# Mutating a nanobody against a TnsA endonuclease domain protein

The target is the TnsA endonuclease N-terminal domain-containing protein from Microbacterium sp. SCN 69-37.

Target sequence: MARAVSIRAEVEWVIGGKHDRRDVLDAADVPFESVDVVRTPSSWKYKRNYEGYYWAATTGSHVWFESLYERAALMRLDRDRRVVGLAAQPMWIHWSGGLGKHAPDFFVRYRGGGAAIVDVKPVR

Starting nanobody, numbered sequentially: QVQLQESGGGLVQAGGSLRLSCAASGSDVSIHNVTWYRQAPGKQREWVATMYARDYPTYASSVEGRFTLSRDNAKNTVYLQMNSLKPEDTAVYYCNLRAGYNSYWGQGTQVTVSS

The predicted pose of the binder on its target:
């Protein structure tokens, strides 16, 4: 979808300490489930903010969560046998024109190559 | 302490084959995703293939059909069988194991494909 005034998205990720950034349409071969985490877990603590690491059998590794809703989503994804890849906050998504950036809560890879970005919200 | 050792690189003529090995210690390849990347001189590091813990291999489009992943859990090793090699496959090949926030890399093994 290329238009003279269309909104374009770019993705930024880190592999081995090196940043890379491409148009989202050119990033199909990037294994976002295996790249470095782009956002460091916050050190600021509020006691009712239940952050931590969930050990995911899917990847044999811990996945960061920042709420009990996120932990519940991880448990659900981890039980889904179609899921082969699962990573917290693996990339920045940038919109054209400097409109901002977003790190998704999770990236999910399915058998057969499908993928999804998951943002977990406690309410609508 | 996790360590990865790549081996199996070398010089090969176009159309030939090589098998790369990524041997791990301090971590179990059977429960982690293990990824091969490659980097040619003057180019960015690019993804080649991933062996998922759930025993599912996937490949970059440029190598699909020519490269095959396998895993030997008893040797704690992931293999990349590279067939029908082309000069554009020339690169340093790196193995990566991802465990949470920790990313472990080997030192790389050189593959050179001559025409």
């Amino acid at each position: 979808m290329a238009r003279a005034v269309s909104i374009r998205a770019e993705v930024e990720w880190v592999i081995g300490g090196k940043h890379d950034r491409r148009d989202v349409l050119d990033a199909a071969d990037v294994p976002f489930e295996s790249v470095d985490v782009v956002r460091t877990p916050s050190s600021w603590k509020y006691k009712r903010n239940y952050e931590g690491y969930y050990w995911a059998a899917t990847t044999g590794s811990h996945v960061w969560f920042e709420s009990l809703y996120e932990r519940a989503a991880l448990m659900r994804l981890d039980r889904d046998r179609r899921v082969v890849g699962l990573a917290a906050q693996p990339m920045w998504i940038h919109w054209s024109g400097g409109l901002g950036k977003h790190a998704p809560d999770f990236f999910v890879r399915y058998r057969g190559g499908g993928a999804a970005i998951v943002d977990v919200k406690p309410v609508r | 302490q996790v360590q990865l050792q790549e081996s199996g690189g070398g010089l090969v003529q176009a159309g030939g084959s090589l098998r790369l090995s990524c041997a791990a210690s301090g971590s179990d390849v059977s429960i982690h995703n293990v990824t091969w990347y490659r980097q040619a001189p003057g180019k960015q590091r690019e993804w080649v293939a991933t062996m998922y813990a759930r025993d599912y291999p996937t490949y970059a489009s440029s190598v699909e059909g020519r490269f095959t992943l396998s895993r030997d859990n008893a040797k704690n090793t992931v293999y990349l069988q590279m067939n029908s090699l082309k000069p554009e496959d020339t690169a340093v090949y790196y193995c990566n194991l991802r465990a949470g926030y920790n990313s472990y890399w080997g030192q790389g093994t050189q593959v050179t494909v001559s025409s």

All structures here are computed, and every effect on binding is predicted rather than measured.

## 1. Y56Q + Y101T

Binder Y56, in CDR2, lies against target V84 and R111 and hydrogen-bonds to the G112 backbone. Binder Y101, in CDR3, contacts target V37, P41, Y53 and W64. The variant is predicted to bind far more weakly, so the starting design remains the incumbent. No reliable binding position emerges. Losing two rings may remove too much contact surface, but neither mutation can be singled out here.

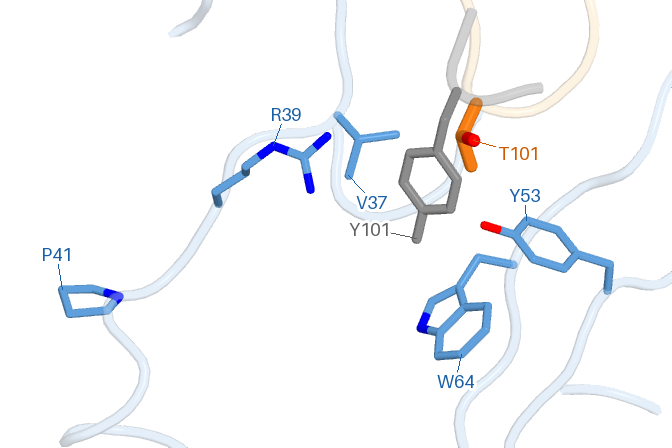
Y101T near target V37, P41, Y53 and W64, with the old side chain gray, the new one orange and target residues blue. These views use one predicted model apiece and draw its polar contacts as dashes; some don't hold up in repeat predictions, and the text doesn't count them.

## 2. A99W

In CDR3, A99 only grazes target S61. With tryptophan, the nanobody is predicted to bind more tightly and becomes the incumbent. The indole rests against S61, probably covering surface that a methyl cannot reach. Elsewhere, binder T35 gains a hydrogen bond to target S34, while the losses include binder I31's backbone bond to target G60.

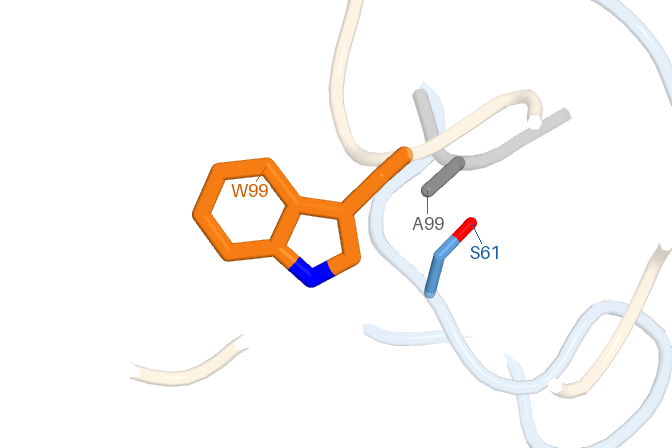
A99W beside target S61.

## 3. N96L + R98W

Both mutations are in CDR3. N96 brushes target S34 and D36, while R98 contacts target S34 and hydrogen-bonds with V35 and S61. Predicted binding is much weaker, and the incumbent stays. Without a credible complex, one can only infer that two hydrophobic replacements suit this polar patch poorly.

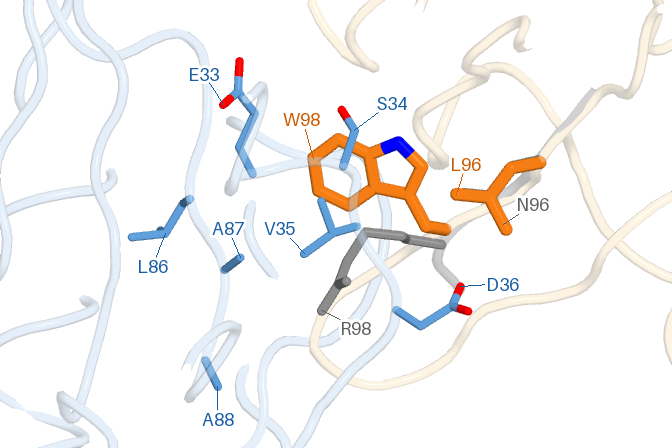
N96L + R98W overlaid on the earlier pose, near target E33, S34, V35 and D36.

## 4. T35S + S103N

CDR1's T35 hydrogen-bonds to target S34, and CDR3's S103 to target D36. This variant is predicted to bind more weakly and is dropped. Binder S35 hardly reaches target S34, and binder N103 trades D36 for target S34 and the V35 backbone. The new contacts apparently fail to repay those lost.

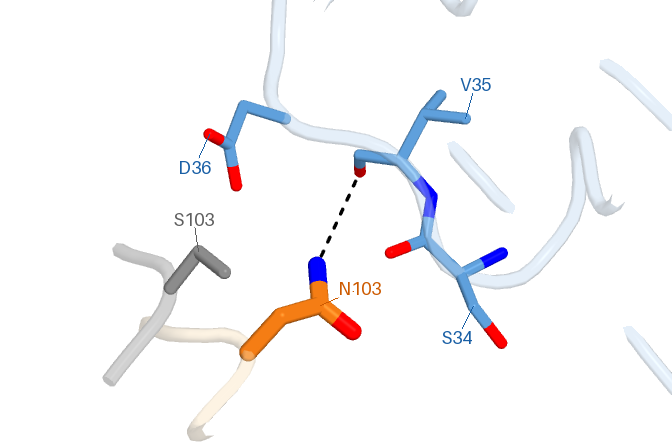
S103N with target S34, V35 and D36.

## 5. G100R + S103G

Within CDR3, G100 skims target Y53, S61 and H62, and S103 bonds to target D36. Predicted binding is about the same, leaving the incumbent in place. Binder R100 leans on target H62 and pairs backbones with it, while G103 has no lasting contact. A gain and a loss may be cancelling.

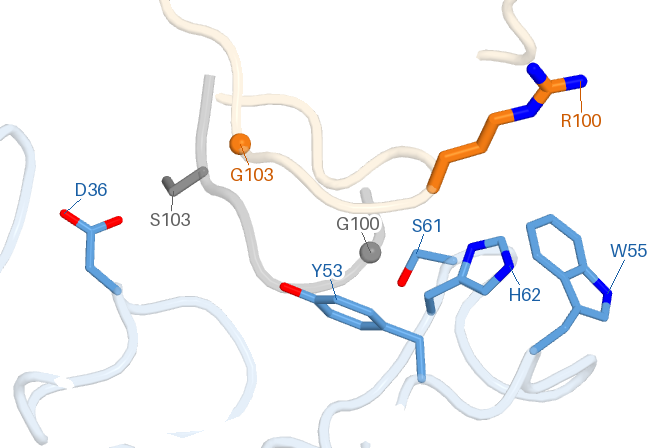
G100R + S103G with target D36, Y53, S61 and H62.

## 6. T35S + N96D

Binder T35 bonds to target S34, whereas binder N96 sits at the edge of target S34 and D36. The variant is predicted to bind about as tightly and is not kept. Neither new residue makes firm contact, but binder I31, H32 and N33 gain hydrogen bonds to the target backbone, which may compensate.

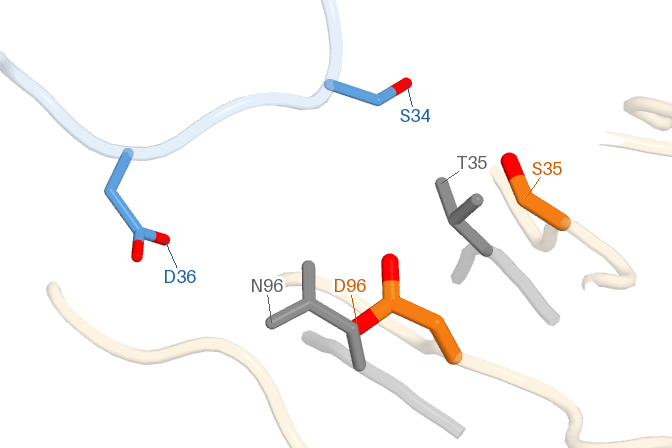
T35S + N96D beside target S34 and D36.

## 7. R54G + Y56F

In CDR2, R54 hydrogen-bonds to target T58 and forms a salt bridge with target D78. Y56 contacts target V84 and R111 and bonds to G112. Predicted binding hardly moves, and the incumbent holds. Glycine gives up the arginine's contacts, while phenylalanine keeps the ring packing. Either those polar bonds are worth little, or new contacts, including CDR3's with target G60, offset them.

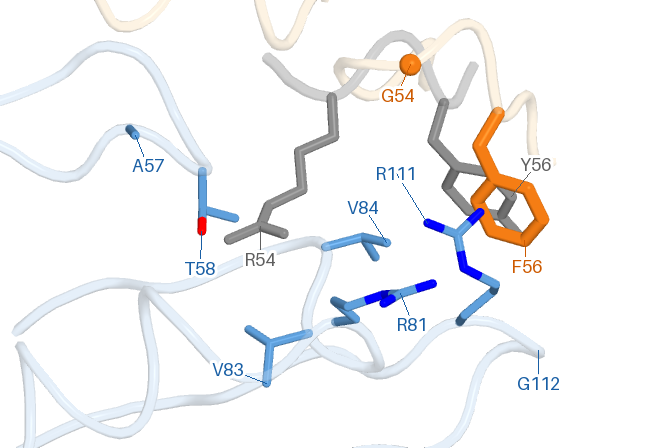
R54G + Y56F among target T58, V84, R111 and G112.

## 8. G100R + Y101P

Binder G100 has only glancing contacts. Its neighbor Y101 rests on target P41 and Y53, with a backbone hydrogen bond to Y53. The variant is predicted to bind more weakly and is set aside. Arginine reaches target H62, but proline retains only the packing on Y53. Binder T35 and S103 also lose hydrogen bonds, so proline's rigid backbone may be disturbing the loop and its surroundings.

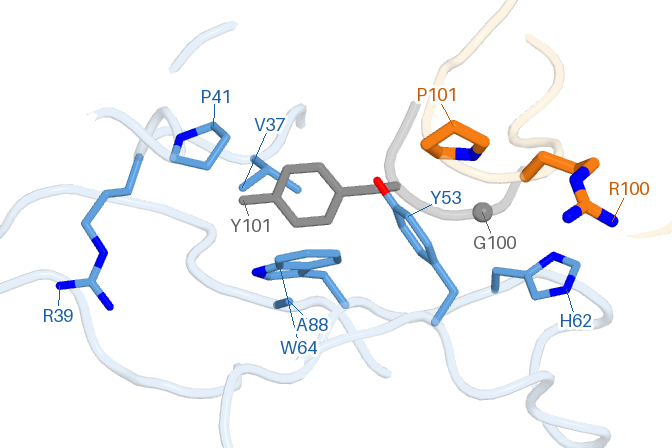
G100R + Y101P near target P41, Y53, H62 and W64.

## 9. Y52K + R54M

CDR2's Y52 lies across target E33, V84 and G85 and hydrogen-bonds to E33, while R54 engages target T58 and D78. The prediction is far weaker binding, so both mutations are discarded. The variant cannot be placed with confidence. Since losing R54 was tolerated in variant 7, suspicion falls on losing the Y52 ring.

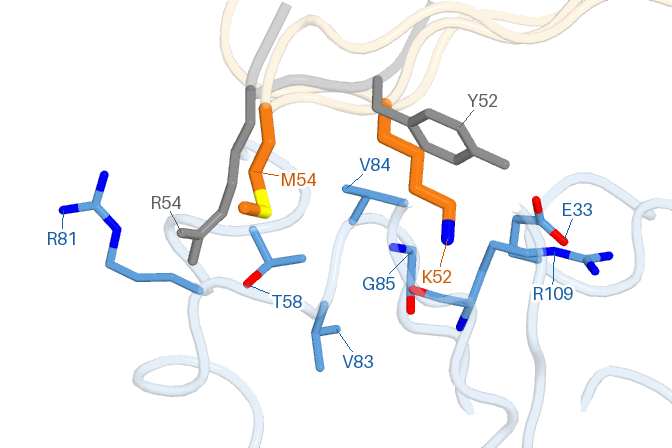
Y52K + R54M superimposed on the earlier pose, with target E33, T58, V84 and G85.

## 10. T50D

T50, in CDR2, makes only marginal contact with target S34. The variant is predicted to bind far more weakly and is rejected. There is no trustworthy complex to inspect, but a carboxylate here could be partly buried and repelled by nearby target E33. Even a lightly contacting position can restrict what fits.

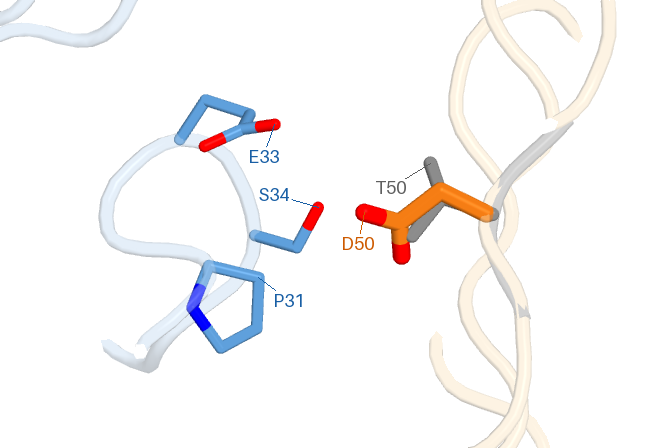
T50D laid onto the earlier pose, near target P31, E33 and S34.

## 11. R98Q

Binder R98 touches target S34 and hydrogen-bonds with V35 and S61. Predicted binding is essentially unchanged, and the incumbent keeps arginine. Glutamine still contacts S34 and bonds to the target backbone at S34 and V35. This suggests that a polar side chain suffices without a positive charge.

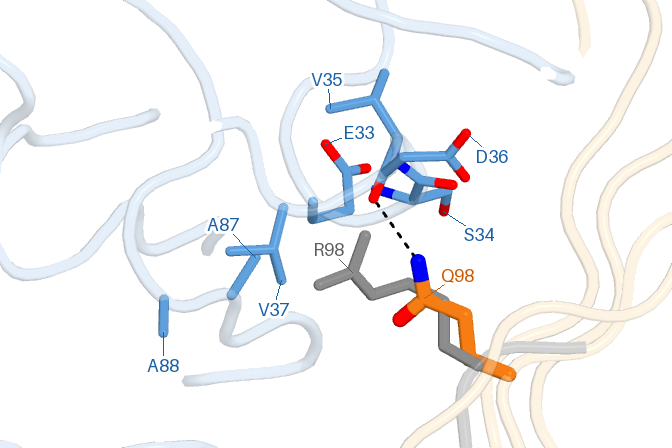
R98Q alongside target S34, V35 and D36.

## 12. Y101T

Binder Y101 sits against target P41 and Y53. With threonine, the nanobody is predicted to bind about equally well, and the incumbent stands. T101 keeps contact with Y53, so the ring seems dispensable. That points toward Y56Q, or the combination, as the problem in variant 1, although that background lacked W99.

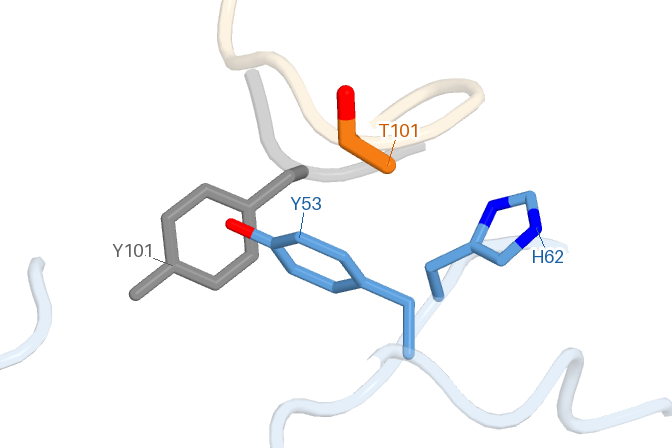
Y101T near target Y53 and H62, with the old binder laid onto the new pose.

## 13. I31K + Y101F

CDR1's I31 has no persistent target contact, and Y101 meets target P41 and Y53. This variant is predicted to bind far more tightly and takes over as incumbent. F101 stays on Y53. Binder K31 pairs backbones with target G60, while binder H32 and N33 bond to the backbones of target G60 and V84, respectively. Better seating of CDR1 may help, but similar bonds appeared in variant 6 without benefit, so contacts do not fully explain the gain.

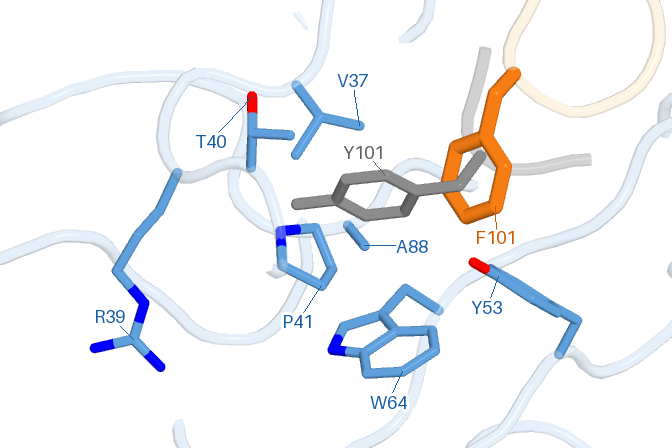
Y101F among target V37, P41, Y53 and W64.

## 14. N33D + W99A

In CDR1, N33 bonds to the backbone of target V84, while CDR3's W99 now only brushes target W55 and G60. The variant is predicted to bind more weakly and goes no further. Binder D33 loses the bond, plausibly because aspartate lacks asparagine's hydrogen-bond donor. Undoing the earlier A99W could also contribute.

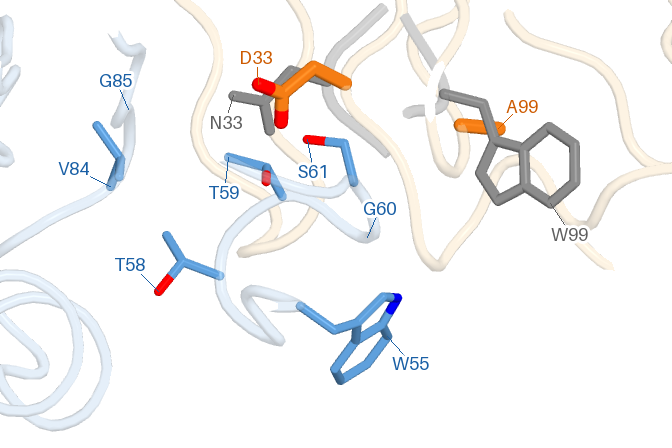
N33D + W99A with target W55, T59, G60 and V84.

## 15. Y52A + N96H

Binder Y52 bonds to target E33 and lies against E33, V84 and R109, while binder N96 scarcely meets target S34. Predicted binding is far weaker, and the incumbent remains. No dependable arrangement is found. As in variant 9, the missing ring is a likely cause, though a bulkier residue at 96 may add to it.

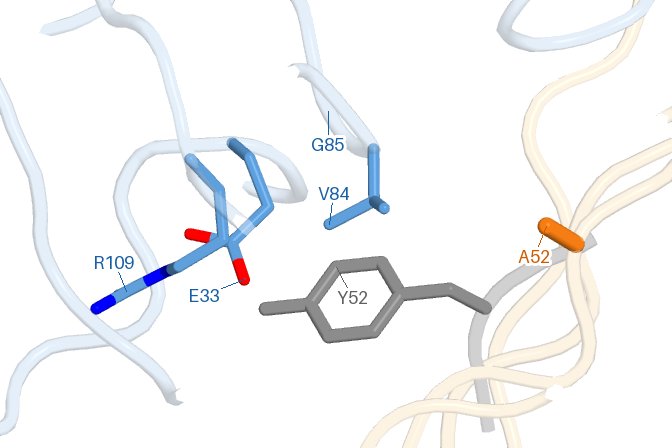
Y52A with target E33, V84, G85 and R109.

## 16. T35V + F101R

Binder T35 now only grazes target S34, and binder F101 rests on target Y53. The variant is predicted to bind more tightly, and both mutations carry forward. Valine remains a glancing contact, whereas R101 spans target Y53 and H62. Arginine's reach across two rings could explain the gain, but valine's share is not isolated.

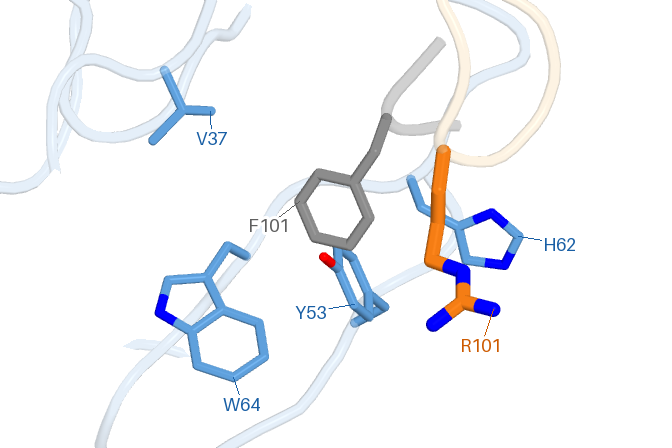
F101R near target V37, Y53, H62 and W64.

## 17. N33D + R101Y

Binder N33 bonds to the backbone of target V84, and binder R101 contacts target Y53 and H62. This pair is predicted to bind far more weakly, so the incumbent is retained. Aspartate loses the V84 bond and tyrosine misses H62. Both variants containing N33D have suffered, which suggests the amide matters, though it was never changed alone.

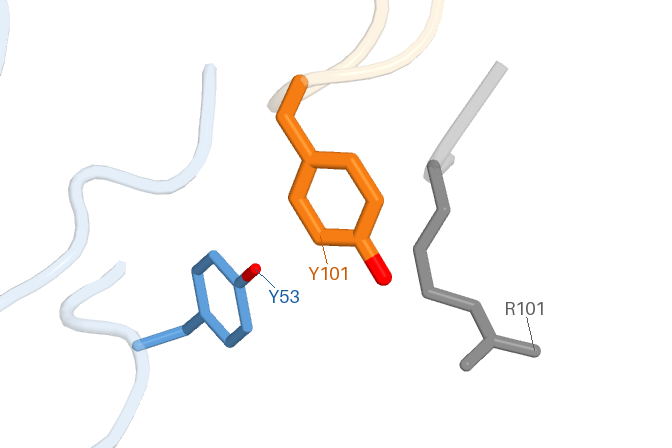
R101Y beside target Y53, with the old binder overlaid on the new pose.

## 18. Y52F + R101E

Binder Y52 hydrogen-bonds to target E33 and contacts V84 and R109, while binder R101 covers target Y53 and H62. Predicted binding is comparable, and the incumbent is unchanged. F52 preserves the packing without the hydrogen bond, and E101 still reaches both target rings. The ring at 52 and the reach at 101 therefore seem more important than hydroxyl or charge.

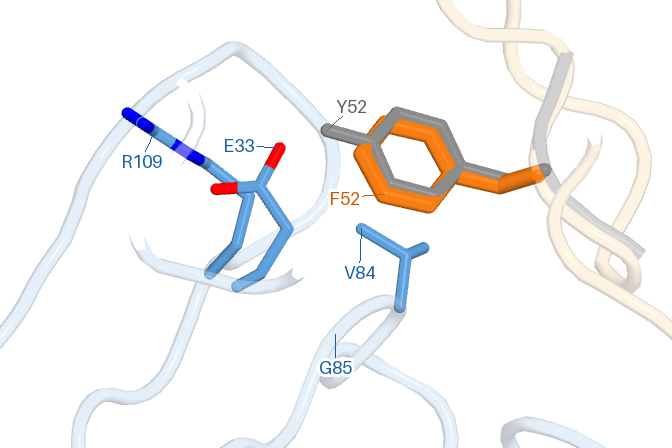
Y52F against target E33, V84, G85 and R109.

## What this target wants from a binder

The best design is variant 16, which carries I31K + T35V + A99W + Y101R relative to the start and is predicted to bind far more tightly, with a confidently modelled interface.

Final sequence: QVQLQESGGGLVQAGGSLRLSCAASGSDVSKHNVVWYRQAPGKQREWVATMYARDYPTYASSVEGRFTLSRDNAKNTVYLQMNSLKPEDTAVYYCNLRWGRNSYWGQGTQVTVSS

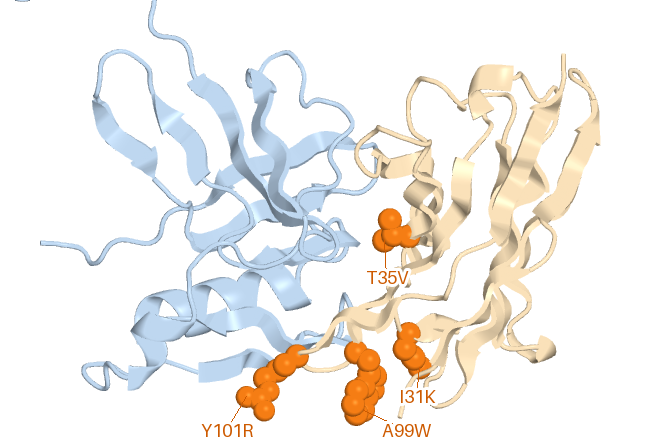
The final complex, with the target pale blue, the binder pale orange and side chains that differ from the start as orange spheres.

In CDR1, the predictions favor hydrogen bonds from residues 31 to 33 to the target backbone at G60 and V84, with asparagine at 33. Lysine at 31 arrived with the largest gain, though not alone. In CDR2, they favor an aromatic ring at 52 against target E33, V84 and R109, and probably another at 56 against target R111. Binder R54 makes many bonds yet appears replaceable.

In CDR3, they favor a polar residue at 98, tryptophan over alanine at 99, and a side chain at 101 that reaches target Y53 and H62, apparently with either charge. Framework residues Y37, W47, S61 and W105 complete the interface at target I15, G16, D29 and P31, but were never varied.

The predictions argue against aspartate at binder position 50. On the less direct evidence of paired mutations, they also disfavor aspartate at 33, a nonaromatic residue at 52, hydrophobic residues at 96 and 98 together, and proline at 101.